Q: How does the starting nanobody sit on its target, a flowering-plant protein of the bifunctional inhibitor/lipid-transfer protein/seed storage 2S albumin superfamily?

Target: MILSCAGSDPDKDRKECTEQLVGLATCLPYVGGNAKAPTPDCCSGLKQVLKTSKKCLCVIIRDRNDPELGLTINVTLALGLPSVCNAPANVSQCPGMSSDL

Starting nanobody: QVQLVQSGGGLVQAGGSLRLSCAASVRDFGWYNMGWYRQAPGKQRELVADIKPNGITKYADSGKGRFTISRDNAKNTVYLQMNRLKPEDTAVYYCHARDALDRDDEAWGQGTQVTVSS

Structure prediction before any mutation:
């Protein structure tokens, strides 16, 4: 039997990512359109998450439009953030994401 | 579990100003939705202002143009600057926090009395 646990509880997925996402809070003004550029702390946090837990990036992108979370993320800015930070990333590797992303 | 400690408040003459502060005891403060609510005697608690993790703010009509919410993520603190205070602003003011990463992580501050005399 193959047990599928992916995405069974979106709130649990985010909660498990709290430690990995602490350093990305400084990116929120930029990806929300409230700042013109990411800070050095944002770029450092992004590089760390890309090395340690790409899953947690995917979880936040999946939930970006949930009005109960109070997140406002511009997907174009978020997808361009690795390039702006000179960091390699490929969010198309996220489970359950469409190939047209 | 987030814990909130409020400071500021007190008695002020109409037309005066006060600044409320609320310090949070968390590591991931930058992910929290923060807000200020108030409750006047005999009334329900109502939103005054909130500020999202990305810095976007929202104000209730009653304080719009007079009140400013801000946050200092380095100090884990949210502020409410209240200017041109009116007697109808008299209430207990509550700080509110909810983690965008865990919606069950929610807390209220202890409350701060603001009294505006005419």
């Amino acid at each position: 039997m193959i047990l599928s646990c992916a995405g069974s509880d979106p709130d649990k997925d985010r909660k498990e990512c709290t430690e990995q996402l602490v350093g990305l809070a400084t990116c929120l003004p930029y990806v929300g359109g409230n700042a013109k550029a990411p800070t050095p702390d944002c770029c450092s946090g992004l590089k760390q998450v890309l090395k340690t837990s790409k899953k947690c990036l995917c979880v936040i992108i999946r939930d970006r439009n949930d009005p109960e979370l109070g997140l406002t993320i511009n997907v174009t800015l978020a997808l361009g953030l690795p390039s702006v930070c000179n960091a390699p990333a490929n969010v198309s590797q996220c489970p359950g994401m469409s190939s047209d992303l | 579990q987030v814990q909130l400690v409020q400071s500021g408040g007190g008695l002020v003459q109409a037309g005066g100003s006060l600044r409320l502060s609320c310090a949070a005891s968390v590591r991931d403060f930058g992910w929290y939705n923060m807000g200020w609510y108030r409750q006047a005697p005999g009334k329900q608690r109502e939103l005054v202002a909130d500020i999202k993790p990305n810095g976007i703010t929202k104000y209730a009509d009653s304080g719009k143009g007079r009140f400013t919410i801000s946050r200092d993520n380095a100090k884990n603190t949210v502020y409410l600057q209240m200017n041109r205070l009116k007697p109808e602003d008299t209430a207990v003011y509550y700080c509110h926090a909810r983690d965008a990463l865990d919606r069950d992580d929610e807390a209220w501050g202890q409350g701060t009395q603001v009294t505006v005399s005419s």

A: All structures and outcomes here are model predictions, and experiments might disagree. With each chain numbered sequentially, the binder's Trp31 in CDR1 lies among target Leu21, Leu24, Ala25, Leu28, Ile60 and Leu71. CDR2 meets target Leu28, Asn34 and Gly70, while CDR3 combines nonpolar contacts with salt bridges.

Q: What do G30H and I56V do?

A: The predicted effect is strongly negative. Binder Gly30 in CDR1 grazes target Ala25 and Leu28, and Ile56 in CDR2 grazes target Asn34. The variant cannot be placed reliably; histidine may crowd glycine's spot, though either mutation could be responsible.

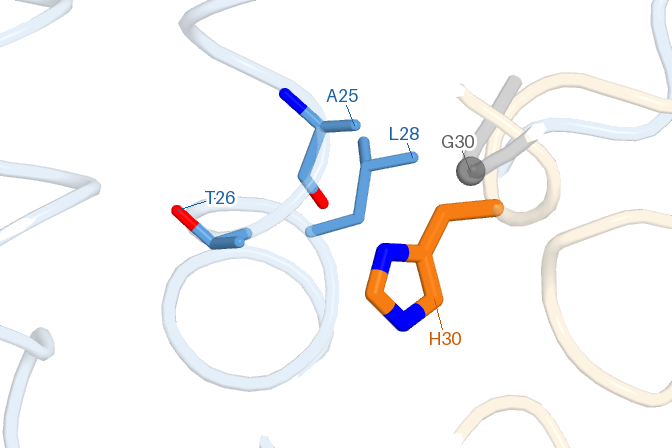
G30H near target Ala25, Thr26 and Leu28, with the old side chain gray, the new orange and target residues blue. The close-ups each come from a single predicted structure, whose polar contacts are dashed; the text follows the consensus of the predictions, so the two can differ.

Q: And N33R with D102Y?

A: A large predicted loss. Binder Asn33 hydrogen-bonds to the target's Leu69 backbone, and Asp102 in CDR3 forms a salt bridge with target Lys15. The variant's position is uncertain, but tyrosine cannot supply that negative charge.

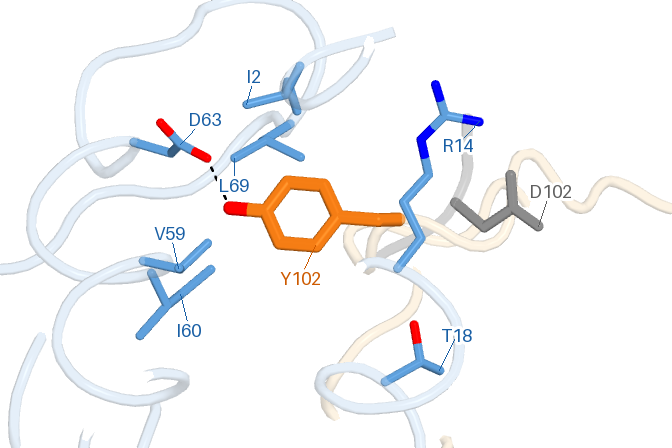
D102Y near target Arg14, Thr18, Asp63 and Leu69.

Q: How about G55A with L101I?

A: They rank far worse, with no dependable binding mode. Binder Gly55 only brushes target Asn34, while Leu101 rests against target Leu21. Losing glycine's flexibility or moving leucine's branch point could disturb these loops.

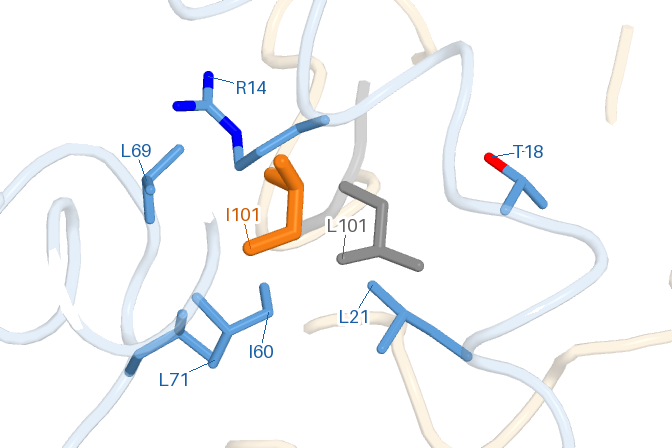
L101I, overlaid on the earlier pose, near target Thr18, Leu21 and Leu69.

Q: What if L101I comes with D102E?

A: This is expected to reduce affinity sharply, and the pose is unresolved. Both mutations preserve the chemistry facing target Leu21 and Lys15, suggesting that shape matters in CDR3.

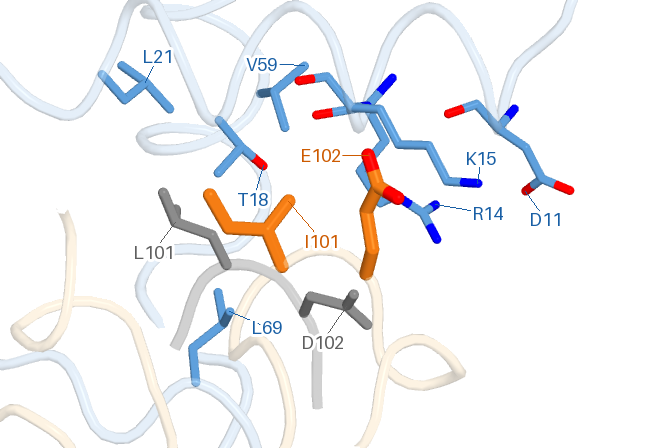
L101I and D102E near target Lys15, Thr18 and Leu21.

Q: What does A100V do?

A: It is predicted to be beneficial and becomes the working design. Binder Ala100 touches target Leu71, whereas valine meets Leu69, and binder Pro53 gains contact with Leu71. The larger nonpolar side chain probably fits this leucine patch better.

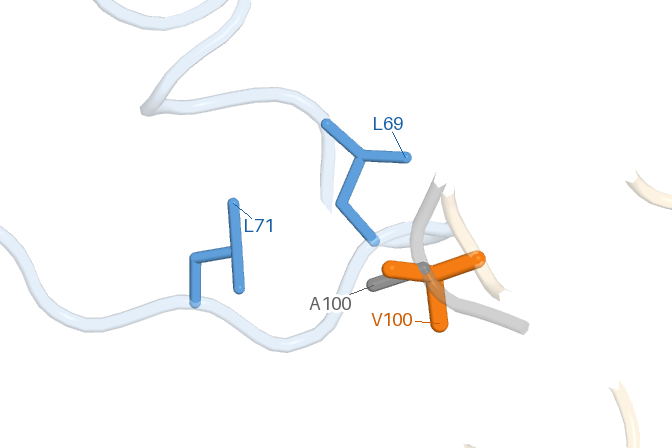
A100V beside target Leu69 and Leu71.

Q: And P53E with N54T?

A: The predicted effect is strongly negative. In the working design, both CDR2 residues lie against target Gly70 and Leu71, and Asn54 hydrogen-bonds to Gly70 and Thr72. The variant finds no convincing placement, perhaps because it changes both the loop's rigidity and its hydrogen-bonding groups.

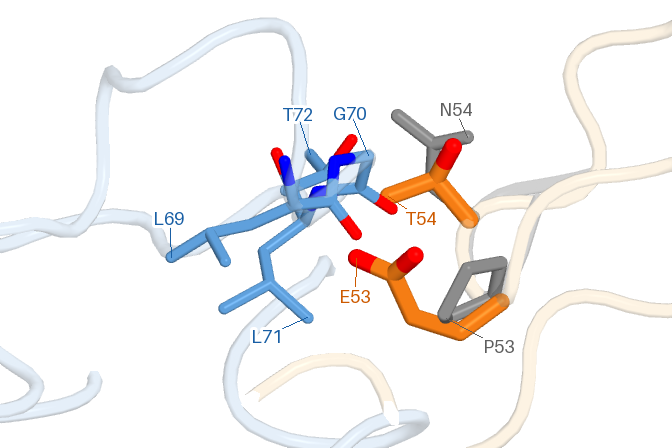
P53E and N54T, overlaid on the earlier pose, beside target Gly70, Leu71 and Thr72.

Q: What about D102N with E106Q?

A: They rank much worse, leaving the pose uncertain. Binder Asp102 leans on target Lys15, while Glu106 has no lasting contact. Removing two negative charges may weaken attraction to this basic part of the target.

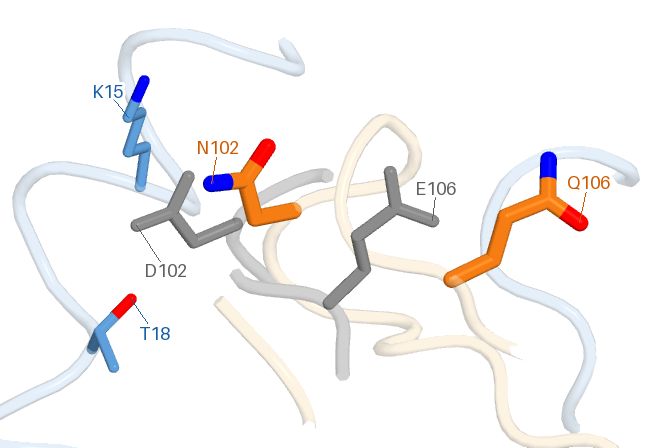
D102N and E106Q with target Lys15 and Thr18.

Q: How do W31F and D105I fare?

A: They give a predicted gain, and both join the working design. Binder Phe31 keeps most of tryptophan's nonpolar contacts, giving up target Ile60 and a hydrogen bond to the Leu21 backbone. Binder Ile105 skims target Thr18, where aspartate had no regular contact, and binder Leu101 and Asp102 now reach Thr18 too. CDR3 may sit more snugly, but neither mutation can be credited alone.

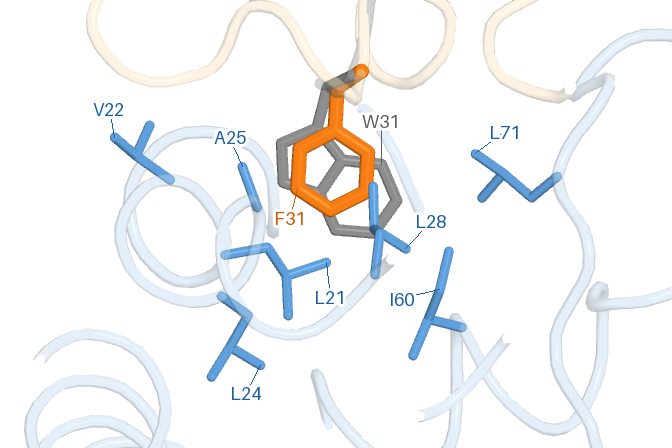
W31F among target Leu21, Leu24, Ala25, Leu28, Ile60 and Leu71.

Q: And F31Y with D102E?

A: The pair is predicted to be strongly deleterious. Binder Tyr31 regains the hydrogen bond to target Leu21 but loses Leu24. Binder Glu102 keeps target Lys15 but loses Thr18. Nearby, binder Leu101 loses Thr18 and its backbone hydrogen bond to Lys15, and binder Asp104 loses its Lys15 salt bridge. Loosening of CDR3 may outweigh the recovered bond.

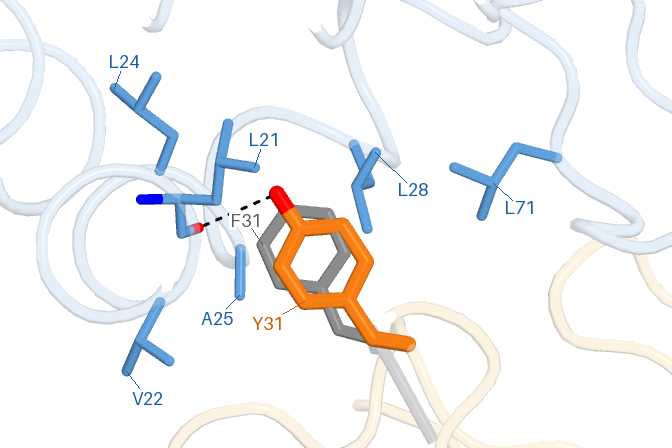
F31Y among target Leu21, Leu24, Ala25, Leu28 and Leu71.

Q: What happens with P53V and I105Y?

A: Affinity is expected to fall steeply, and no trustworthy pose emerges. Valine lacks the ring that binder Pro53 sets against target Gly70 and Leu71, while tyrosine adds bulk near target Thr18. Either could upset the fit.

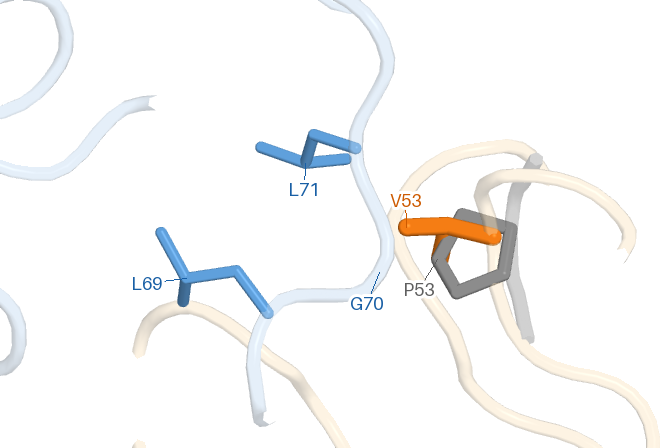
P53V, overlaid on the earlier pose, beside target Leu69, Gly70 and Leu71.

Q: And R27L with D102Y?

A: Another large predicted loss. Binder Arg27 contacts target Val22, and Asp102 contacts target Lys15 and Thr18. The new arrangement is unclear, although both variants carrying Tyr102 fare badly, casting suspicion on it.

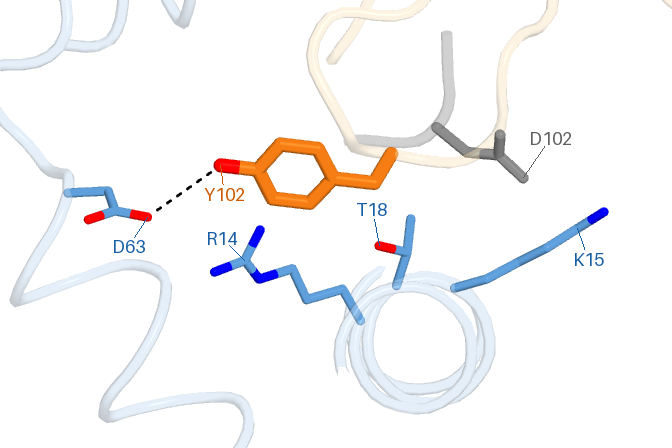
D102Y near target Arg14, Lys15, Thr18 and Asp63.

Q: What about D28E with P53E?

A: They rank far worse, without a reliable placement. Binder Asp28 rests against target Val22. Glutamate replacing binder Pro53 would bring charge toward target Leu71, a plausible mismatch that is not tested alone.

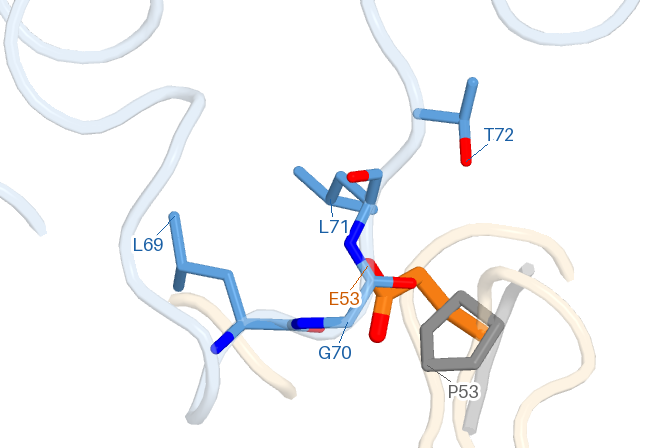
P53E, overlaid on the earlier pose, beside target Leu69, Gly70, Leu71 and Thr72.

Q: How do F31M and R103Y do?

A: The predicted effect is heavily negative, with the pose in doubt. Binder Arg103 has no persistent contact in this working design, whereas Phe31 fills the target's leucine-rich patch. Flexible methionine may fill it less well.

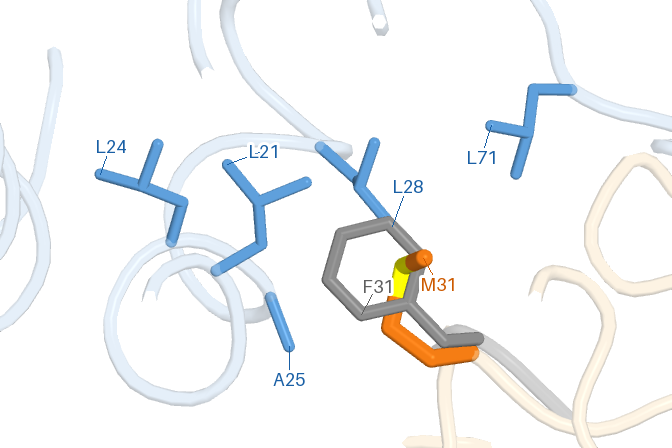
F31M, overlaid on the earlier pose, among target Leu21, Leu24, Ala25, Leu28 and Leu71.

Q: And F31H with D104E?

A: These are expected to reduce affinity greatly. Binder His31 retains only target Ala25 and Leu28, while Glu104 preserves the salt bridge to target Lys15. Binder Val100 and Leu101 gain contacts, but binder Asp28 loses target Val22, and binder Asn54 loses target Leu71 and Thr72. Histidine is probably too polar for this patch, though the mutations are not separated.

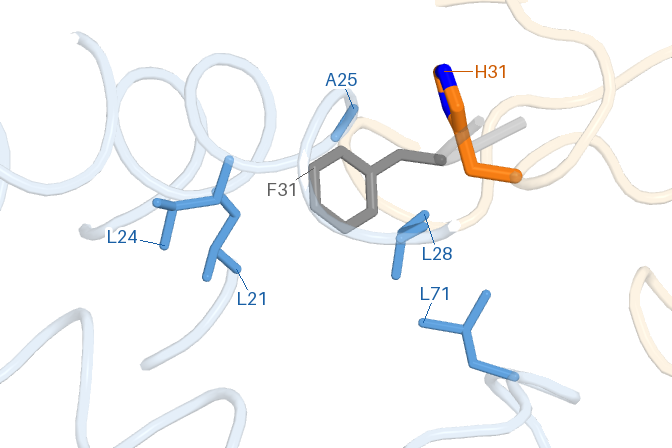
F31H among target Leu21, Leu24, Ala25, Leu28 and Leu71.

Q: What does G30F do?

A: It ranks far worse. Binder Gly30 lightly touches target Leu28 and Leu71; phenylalanine presses against target Ala25, Leu28 and Pro29, while binder Phe31 loses target Leu24. Together with the histidine variant, this suggests that bulk here disturbs CDR1 even when it adds contacts.

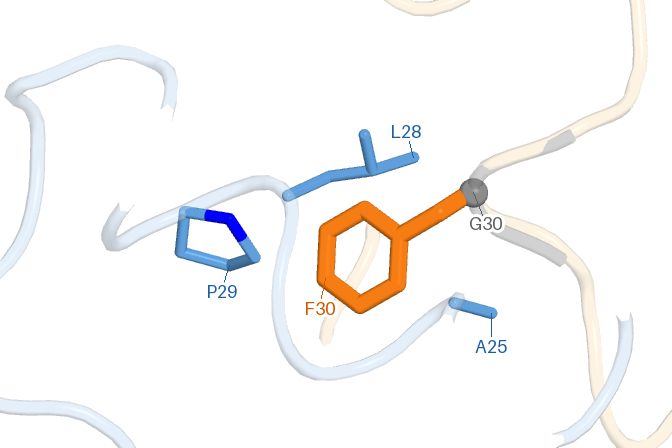
G30F beside target Ala25, Leu28 and Pro29.

Q: How about F29Y with D99N?

A: They are expected to enhance affinity, and both enter the working design. Binder position 29 has no consistent target contact either way, position 99 still just brushes target Thr18, and binder Phe31 loses target Leu24. The contacts do not explain this gain.

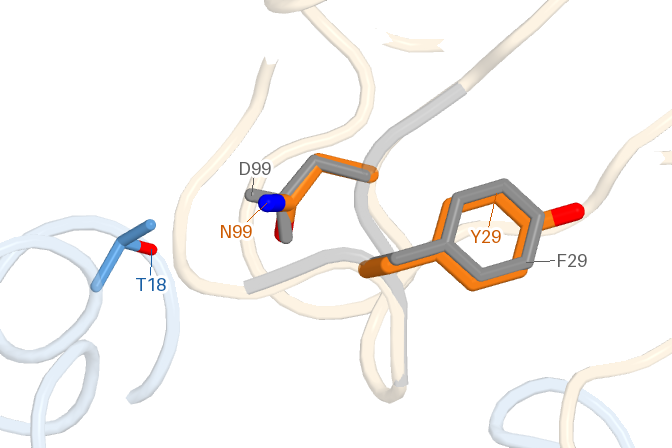
F29Y and D99N with target Thr18.

Q: And N54Y?

A: It is predicted to be highly deleterious. Binder Tyr54 keeps the backbone-to-backbone hydrogen bond with target Gly70 and reaches target Leu28. However, asparagine's other Gly70 bond, its Thr72 bond and its close fit against Gly70 and Leu71 disappear. A compact polar side chain appears to suit this loop better.

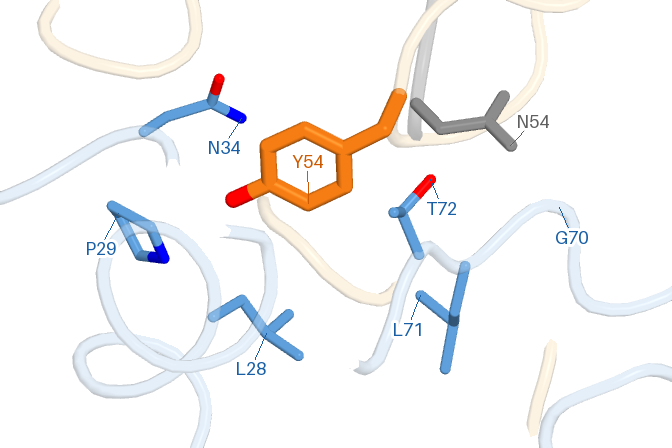
N54Y near target Leu28, Gly70, Leu71 and Thr72.

Q: What do D102M and R103Y do?

A: They bring a large predicted loss. Binder Met102 keeps target Thr18 but trades Lys15 for Arg14. Binder Arg103 now forms a salt bridge with target Asp11, despite lying near positively charged Arg14; tyrosine makes no stable contact. Binder Leu101 also loses target Thr18 and its backbone bond to Lys15, suggesting that CDR3 slips.

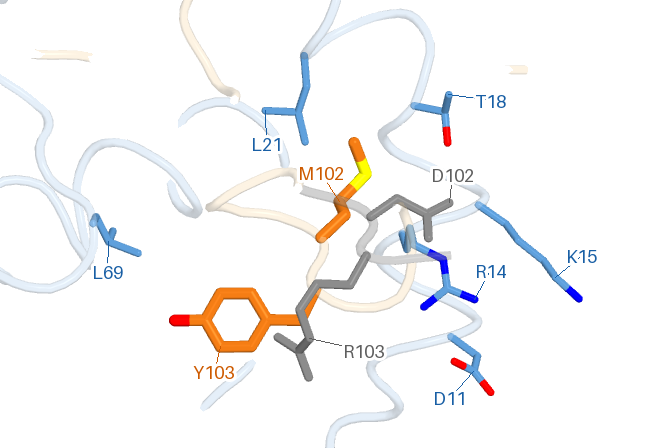
D102M and R103Y near target Asp11, Arg14, Lys15 and Thr18.

Q: Which design comes out best?

A: The one carrying F29Y, W31F, D99N, A100V and D105I. It ranks far better than the start, with moderate confidence in its predicted interface.

Final nanobody: QVQLVQSGGGLVQAGGSLRLSCAASVRDYGFYNMGWYRQAPGKQRELVADIKPNGITKYADSGKGRFTISRDNAKNTVYLQMNRLKPEDTAVYYCHARNVLDRDIEAWGQGTQVTVSS

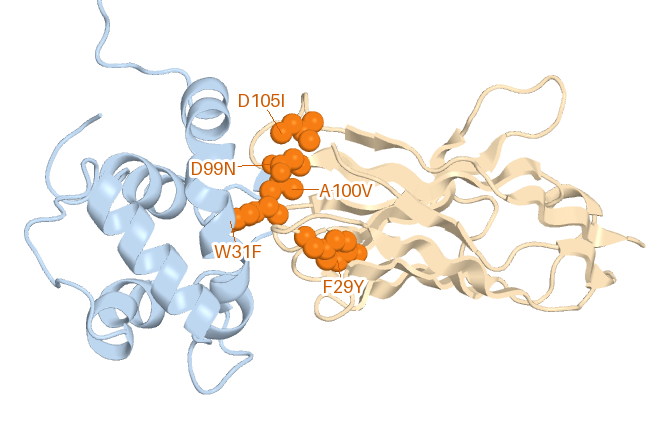
The final complex, with the target pale blue, the binder pale orange and changed side chains as orange spheres.

Q: What does this target want from a binder?

A: The predictions favor a nonpolar aromatic at binder position 31, facing target Leu21, Ala25, Leu28 and Leu71, with glycine beside it at 30. In CDR2, they favor Pro53 and a small hydrogen-bonding Asn54 against the target's Gly70–Thr72 loop. In CDR3, they favor Val100 against target Leu69, Leu101 along the helix bearing Thr18 and Leu21, acidic Asp102 and Asp104 near target Lys15, and Arg103 toward target Asp11.

The clearest things to avoid are bulky rings at binder positions 30 and 54. Replacing binder Phe31, Pro53, Leu101 or Asp102 also looks unfavorable, even conservatively, although that evidence comes entirely from paired mutations.